# Side-chain preferences at the binding site of immunity protein Imm1

The target was immunity protein Imm1 from Planctomycetota, possibly a single domain of it. Its site was a β-sheet face bearing aromatic residues and histidines, bordered by acidic loops and the C-terminus. The binder was a 72-residue miniprotein that met this surface mainly through two helices.

Target sequence: MKIDDLSGSAETDDAAQIANRLRTIRVDRYGAFHISGDRDLPYISAHFNGDIAYIHYFTADDHPGFHPTDMAPPGCPDDVHFLNTDGSEAGAIDMPASTLVDAETAIHAILEFAATGDMPQSIQWFEL

Starting binder: MSLKQFLKVLKFAFKILKSLYKNGKISKEKFEIRANNFLKRAKRYFTINFDNPSSEDEDFYESIKSFFSFVQ

A model of the two together, with the target as the first chain:
């Protein structure tokens, strides 16, 4: 698996190394990750604000992808702030709770994707 | 899902895509194809789900369209 994040790039199939990067590579509370196999599709984009995450599964050239639905963690604010993919406030966006998961759910899903190369089954996906 | 939520998700998905293009991860051709498909889906969703949109909903949709027009 290829992982691009705010600290750089890594290539690993070790579940522990993948999980460690996902948990620790942050600027303040914020993380931003691109996770893919050898091809540019499919991939997961994963975005963190503390213990809350937004993940997006991109499957094909002609499809805008999938996001979680009805999986918001207890006590999730109505909107959660995420930085731009480069870690900057320019282009930051607030995402509604209905599209969010807790960070450990997102990490489990990414480990599933890393192991199978397929859409994670642990997520209730909404197709765009 | 509300129109605002839908268009916000597409906006974020487009930001992710634009970042890949700006970082050299995908070609201009791939970026243009995928960006056009995002806009096509937004147009279809808007047409199907909002027969009588408010002026605010239309303004928000137009702002998303303007955002997608980067390739021009």
């Amino acid at each position: 698996m290829k992982i691009d994040d705010l600290s750089g790039s890594a290539e690993t199939d070790d579940a522990a190394q993948i999980a460690n990067r996902l948990r620790t590579i942050r600027v303040d509370r914020y993380g931003a990750f691109h996770i893919s196999g050898d091809r540019d599709l499919p991939y997961i984009s994963a975005h963190f604000n503390g213990d809350i995450a937004y993940i997006h599964y991109f499957t094909a050239d002609d499809h805008p992808g999938f996001h979680p639905t009805d999986m918001a963690p207890p006590g999730c604010p109505d909107d959660v702030h995420f930085l731009n993919t480069d870690g900057s406030e320019a282009g930051a966006i607030d995402m509604p709770a209905s599209t969010l998961v807790d960070a450990e759910t997102a990490i489990h899903a990414i480990l599933e994707f890393a192991a199978t190369g397929d859409m994670p089954q642990s997520i209730q996906w909404f197709e765009l | 899902m509300s129109l605002k939520q839908f268009l916000k998700v597409l906006k974020f998905a487009f930001k992710i895509l634009k970042s890949l293009y700006k970082n050299g991860k995908i070609s201009k051709e791939k970026f243009e194809i995928r960006a056009n498909n995002f806009l096509k889906r937004a147009k279809r969703y808007f047409t199907i789900n909002f027969d009588n949109p408010s002026s605010e909903d239309e303004d928000f949709y137009e702002s998303i369209k303007s955002f997608f027009s980067f390739v021009q």

All structures and outcomes described here were computed, and none was measured. Each trial mutated the parent, meaning the best design up to that point. Mutations always belong to the binder, and their contact partners to the target.

## The sheet face and its borders

Trial 1 combined K8E, A13Y and K30L. Binder K8 had contacted target I93 and D94, A13 lay against F58, and K30 formed a salt bridge with D40. The variant was predicted to underperform the parent by a wide margin. No reliable pose emerged, so crowding by the tyrosine and loss of positive charge remained only possible causes.

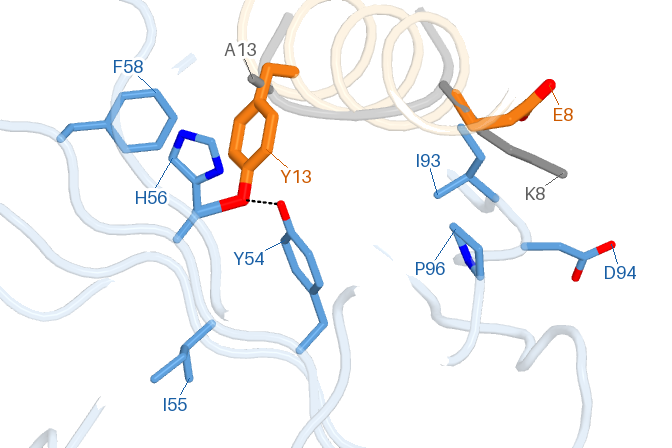
A13Y and K8E near target H56, F58, I93 and D94, with old side chains gray, new ones orange and target residues blue. In every panel, a dashed line is a polar contact in that particular model; some don't hold up in repeat predictions, and the text doesn't count them.

Trial 2 introduced A13E, L20K and R34M. Besides the A13 contact with target F58, this involved L20, which rested on H34 and Y43, and R34, which paired with D40 and D61. According to the model, binding was likely much weaker. E13 and K20 hydrogen-bonded to target H56 and H34, respectively, and M34 touched F58. These contacts probably could not offset a partly buried carboxylate and the lost salt bridges.

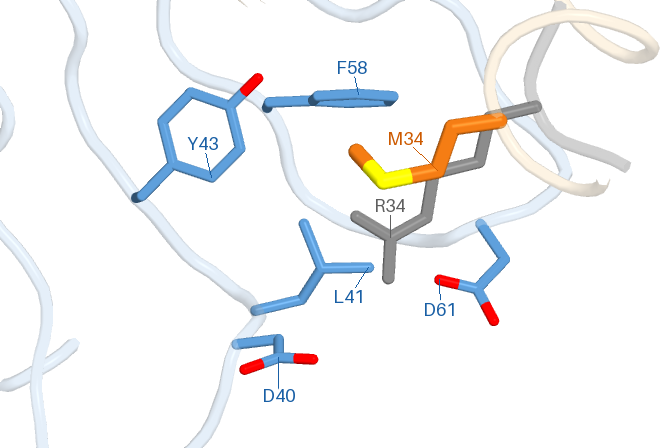
R34M beside target D40, L41, F58 and D61.

Trial 3 made V9L and K11A, where valine had touched target H67 and L128, and lysine I93. The predicted outcome was a large loss. L9 kept H67 but traded L128 for M95 and T99, A11 had no lasting contact, and binder F12 left target F82. The larger leucine may have displaced the helix while the alanine left I93 less covered.

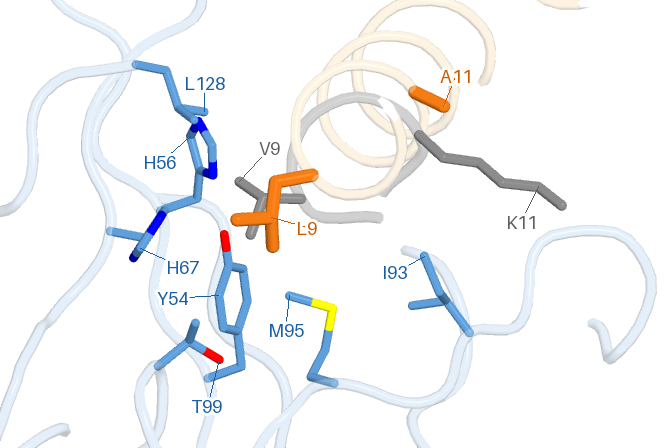
V9L and K11A with target H67, I93, M95, T99 and L128.

Trial 4 combined V9T, K15A and K25N. Binder V9 had touched target H67 and L128, K15 had hydrogen-bonded to the G91 backbone, and K25 had paired with D4. With these mutations, the complex was expected to be less stable. T9 also exchanged L128 for M95, A15 bonded to N84 through its backbone, and N25 made only a neutral hydrogen bond to D4. Both the altered fit and the reduced charge could have contributed.

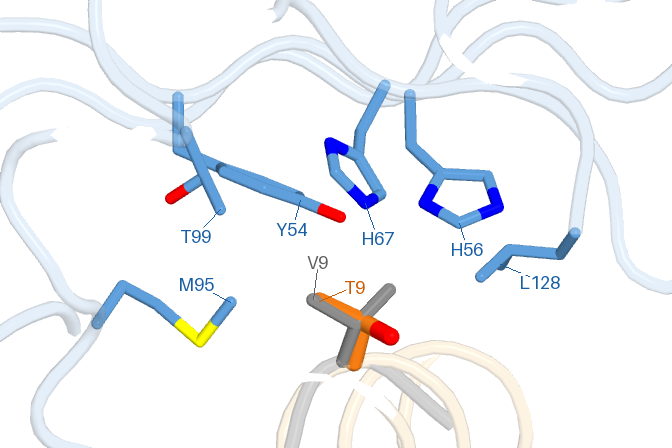
V9T among target H67, M95 and L128.

## The C-terminal edge and the patch around H34

Trial 5 made F6T and L10I. Both original residues lay against target L128, and L10 also reached P64. Computed binding was essentially unchanged, and the parent was kept. The new side chains only grazed L128, suggesting that bulk at these positions contributed little.

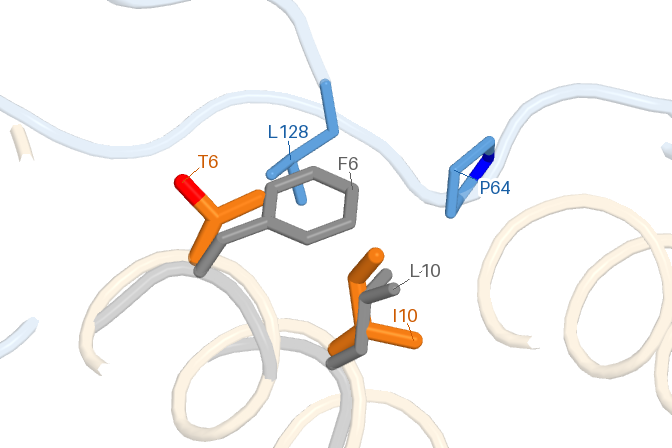
L10I and F6T near target P64 and L128.

Trial 6 introduced L20A, K30E and R41I. Binder L20 had covered target H34 and Y43, K30 had paired with D40, and R41 had touched P64 and bonded to the L128 backbone. The design fell below the parent in the prediction. A20 scarcely reached its neighbors, E30 placed a negative charge near D40, and I41 retained only P64. Lost packing and charge repulsion were both plausible costs.

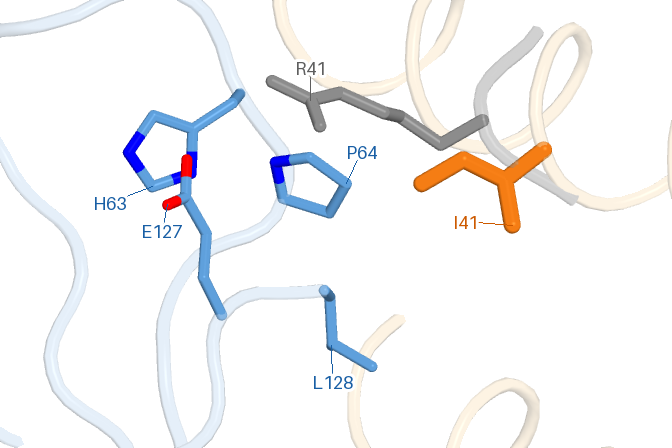
R41I beside target H63, P64, E127 and L128.

Trial 7 paired F14L with L20R. Binder F14 had no persistent target contact, while L20 sat on target H34 and Y43. The model indicated greatly enhanced binding, and this design became the parent. R20 still lay against H34, now hydrogen-bonded to it, and formed a salt bridge with D4, a pairing that K20 had not made. Binder K15 shifted its bonding to the backbones of target A90 and A92. Arginine's reach and guanidinium group offered the likeliest explanation, although an indirect effect of L14, still without target contact, could not be excluded.

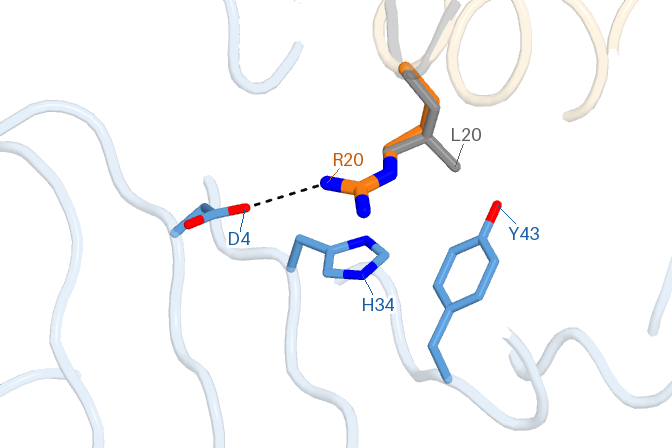
L20R with target D4, H34 and Y43.

## Along the first helix

Trial 8 made K8Y and I33K. Binder K8 had touched target I93 and bonded to the D94 backbone, whereas I33 had no regular partner. Relative to the new parent, the computed result was a loss. Y8 kept I93 but lost the hydrogen bond, and K33 found no partner, pointing tentatively to position 8.

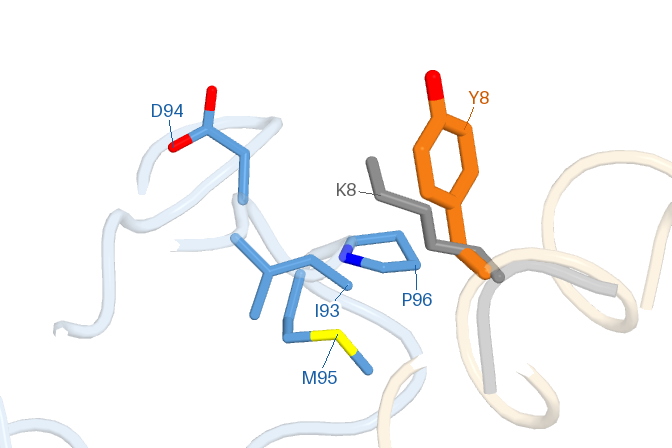
K8Y beside target I93, D94 and P96.

Trial 9 combined M1Q, S19A and Y45R. Binder M1 had touched target H67 and F126, S19 had hydrogen-bonded to T85, and Y45 had rested on F126. The complex was predicted to be more stable, and all three mutations were carried forward. Q1 kept F126, A19 settled against N84 and D86, and R45 bonded to the backbones of E127 and L128. Binder N23 also gained a bond to the target T85 backbone. Arginine plausibly suited the acidic C-terminus and alanine the helix, but their effects were not separated.

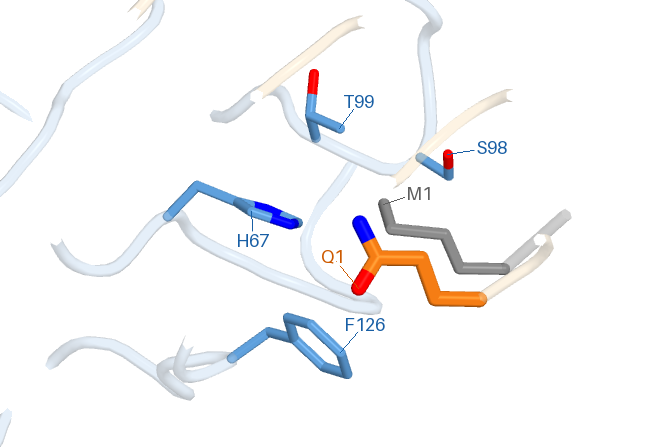
M1Q near target H67 and F126.

Trial 10 introduced I16Q, E29K and I33K. Only I16 had engaged the target, lying across S45, H47, H56 and F58. Predicted binding decreased, and the trial 9 design remained the parent. Q16 lost both histidine contacts, K29 made none, and K33 formed a salt bridge with target D61. The added ion pair apparently did not compensate for a polar residue on the sheet face.

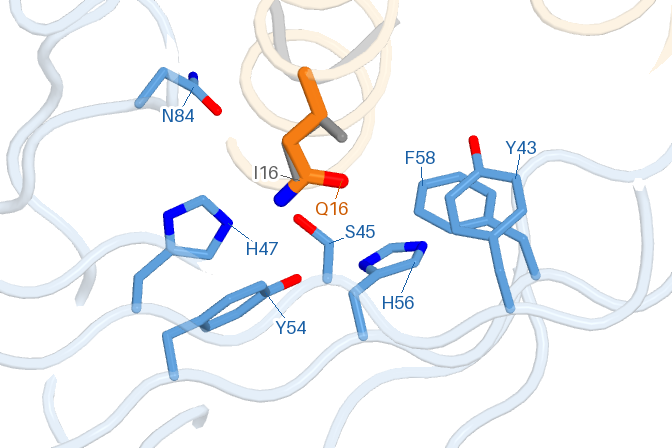
I16Q over target S45, H47, H56 and F58.

Trial 11 made R20F, K25R and K30E. Binder R20 and K25 had both paired with target D4, R20 had also bonded to H34, and K30 had paired with D40. This variant was modelled as weaker than the parent. R25 preserved its salt bridge, but F20 merely rested on H34. E30 approached target D61, which lost its pairing with binder R34. Poorer charge complementarity was the probable cause.

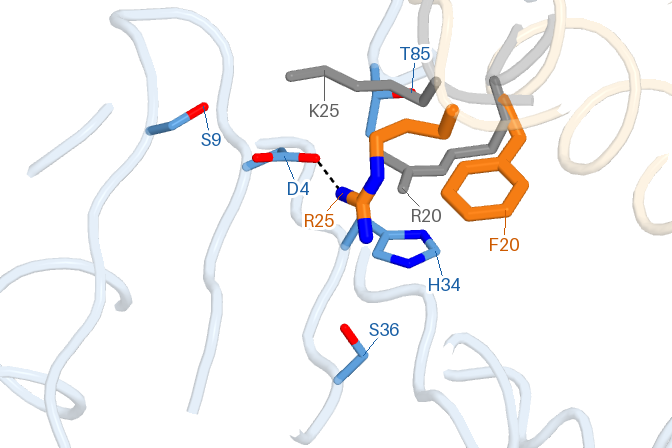
R20F and K25R near target D4 and H34.

Trial 12 paired L10F with R20I. Binder L10 had only brushed target P64, while R20 engaged D4 and H34. The model suggested sharply diminished binding. F10 contacted P64 and L128, but I20 touched only Y43, and binder K15 lost its bonds to target N84, A90 and A92. The extra hydrophobic contact seemed a poor exchange for these polar interactions.

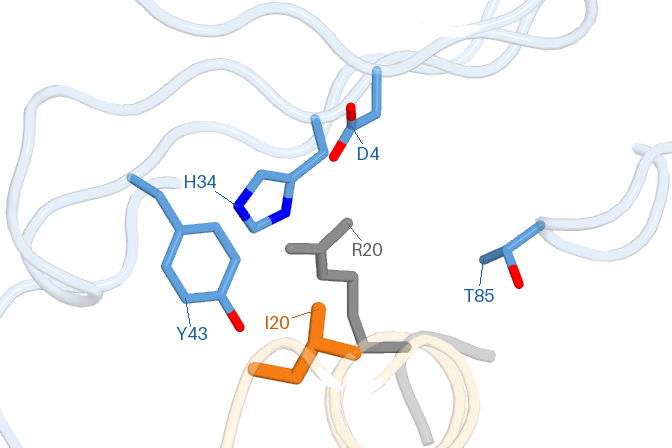
R20I with target D4, H34 and Y43.

Trial 13 combined K15F and I16Q. Binder K15 had bonded to the target A90 and A92 backbones, and I16 had covered S45, H47, H56 and F58. The predicted balance was a loss. F15 kept its main-chain bond to N84 and touched G91, but its ring could not replace lysine's hydrogen bonds. Q16 bonded to S45 yet left H56 and F58, again suggesting that isoleucine fitted better.

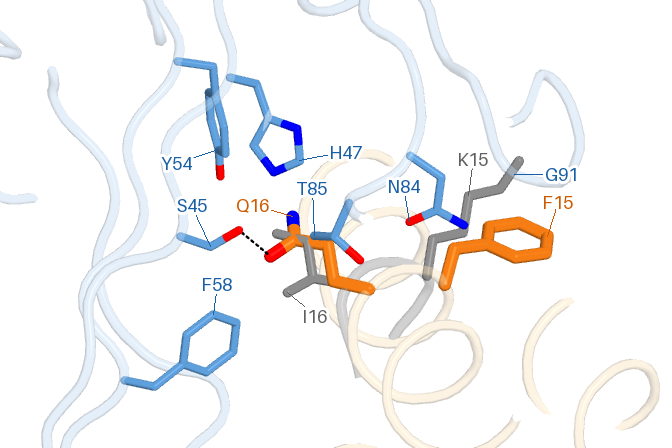
I16Q and K15F near target S45, H47, F58, N84 and G91.

Trial 14 made F6W and F12M. Binder F6 had touched target F126 and L128, and F12 had sat among H47, Y54, I93 and M95. A less stable complex was expected from this pair. Both replacements kept the same partners, so their contacts did not explain the result. Binder K15 did lose its bonds to target N84, A90 and A92, perhaps reflecting a small shift of the helix.

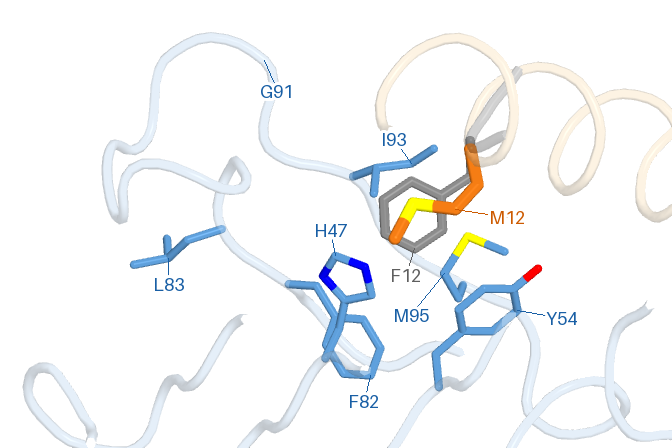
F12M among target H47, Y54, I93 and M95.

Trial 15 introduced F6V, A13N and N37H, whose original residues had touched target F126 and L128, F58, and D62, respectively. Computed binding decreased steeply. V6 kept only F126, H37 retained D62, and N13 hydrogen-bonded to Y54 and H56. Every larger residue tried at position 13 had accompanied a large loss, suggesting limited room, though none was tested alone.

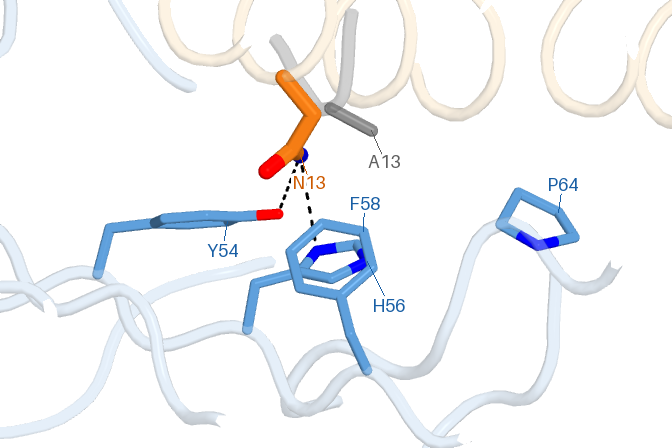
A13N against target Y54, H56 and F58.

Trial 16 combined K8P, L10M and K11E. Both lysines had lain on target I93, K8 had also bonded to the D94 backbone, and L10 had grazed P64. The variant was predicted to trail the parent badly. P8 touched only P96, M10 reached P64 and L128, and E11 stayed on I93. Proline may have distorted the helix, and the lost positive charge probably suited this acidic target poorly.

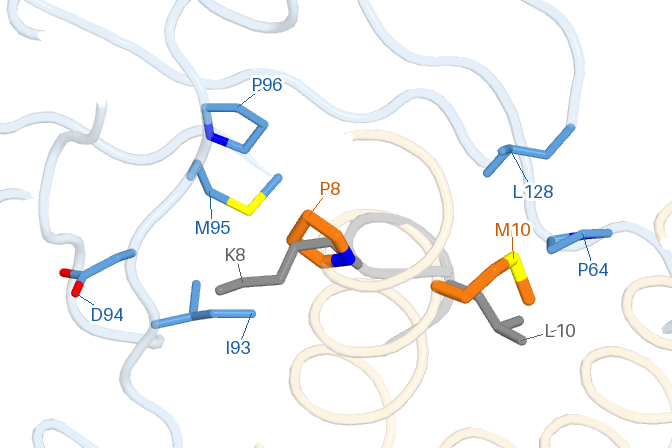
K8P and L10M with target P64, I93, D94, P96 and L128.

## The acidic rim

Trial 17 made K25L, R34Q and R41I. The original residues had formed salt bridges with target D4, with D40 and D61, and with E127, respectively. The model pointed to weaker binding. L25 touched H34, Q34 touched D61 and I41 touched P64, all without ion pairing. Binder R20 also lost its bonds to target D4 and H34, consistent with a rim that depended on charge.

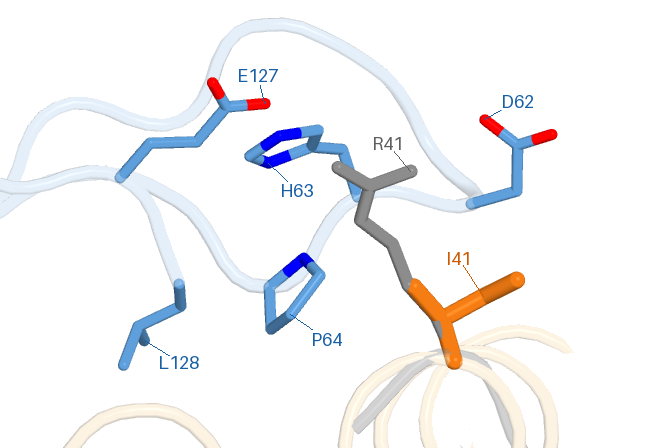
R41I near target H63, P64 and E127.

## What the site favored

The best design was that of trial 9, carrying M1Q, F14L, S19A, L20R and Y45R. It had a confidently modelled interface and was predicted to bind far better than the starting binder.

Final binder: QSLKQFLKVLKFALKILKARYKNGKISKEKFEIRANNFLKRAKRRFTINFDNPSSEDEDFYESIKSFFSFVQ

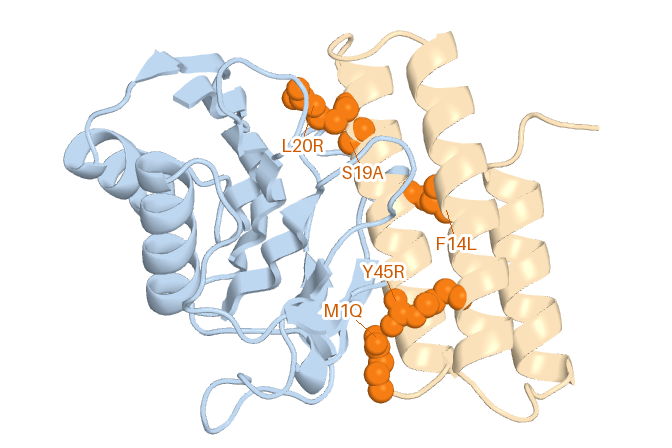
The final complex, with the target pale blue, the binder pale orange and side chains differing from the start shown as orange spheres.

Because mutations were always made in groups, preferences at single positions remained inferences. At the center, the predictions favored a closely fitted nonpolar stripe on the binder: valine at 9, phenylalanine at 12, a small alanine at 13 and isoleucine at 16. Binder F38, never varied, also covered target F58 and P64.

Around this core, they favored long, positively charged side chains. Binder R20 and K25 met target D4, K30 and R34 met the D40 and D61 loops, and R41 and R45 met the C-terminus. Lysines at 8, 11 and 15 lay along the target segment from A90 to D94. Binder positions 6 and 10 tolerated threonine and isoleucine without gain.

The predictions disfavored enlarging position 13, placing polar residues in the central stripe, putting proline in the first helix, and replacing the rim's positive charges with neutral or acidic groups. New hydrogen bonds on the sheet face did not rescue designs that disturbed its fit.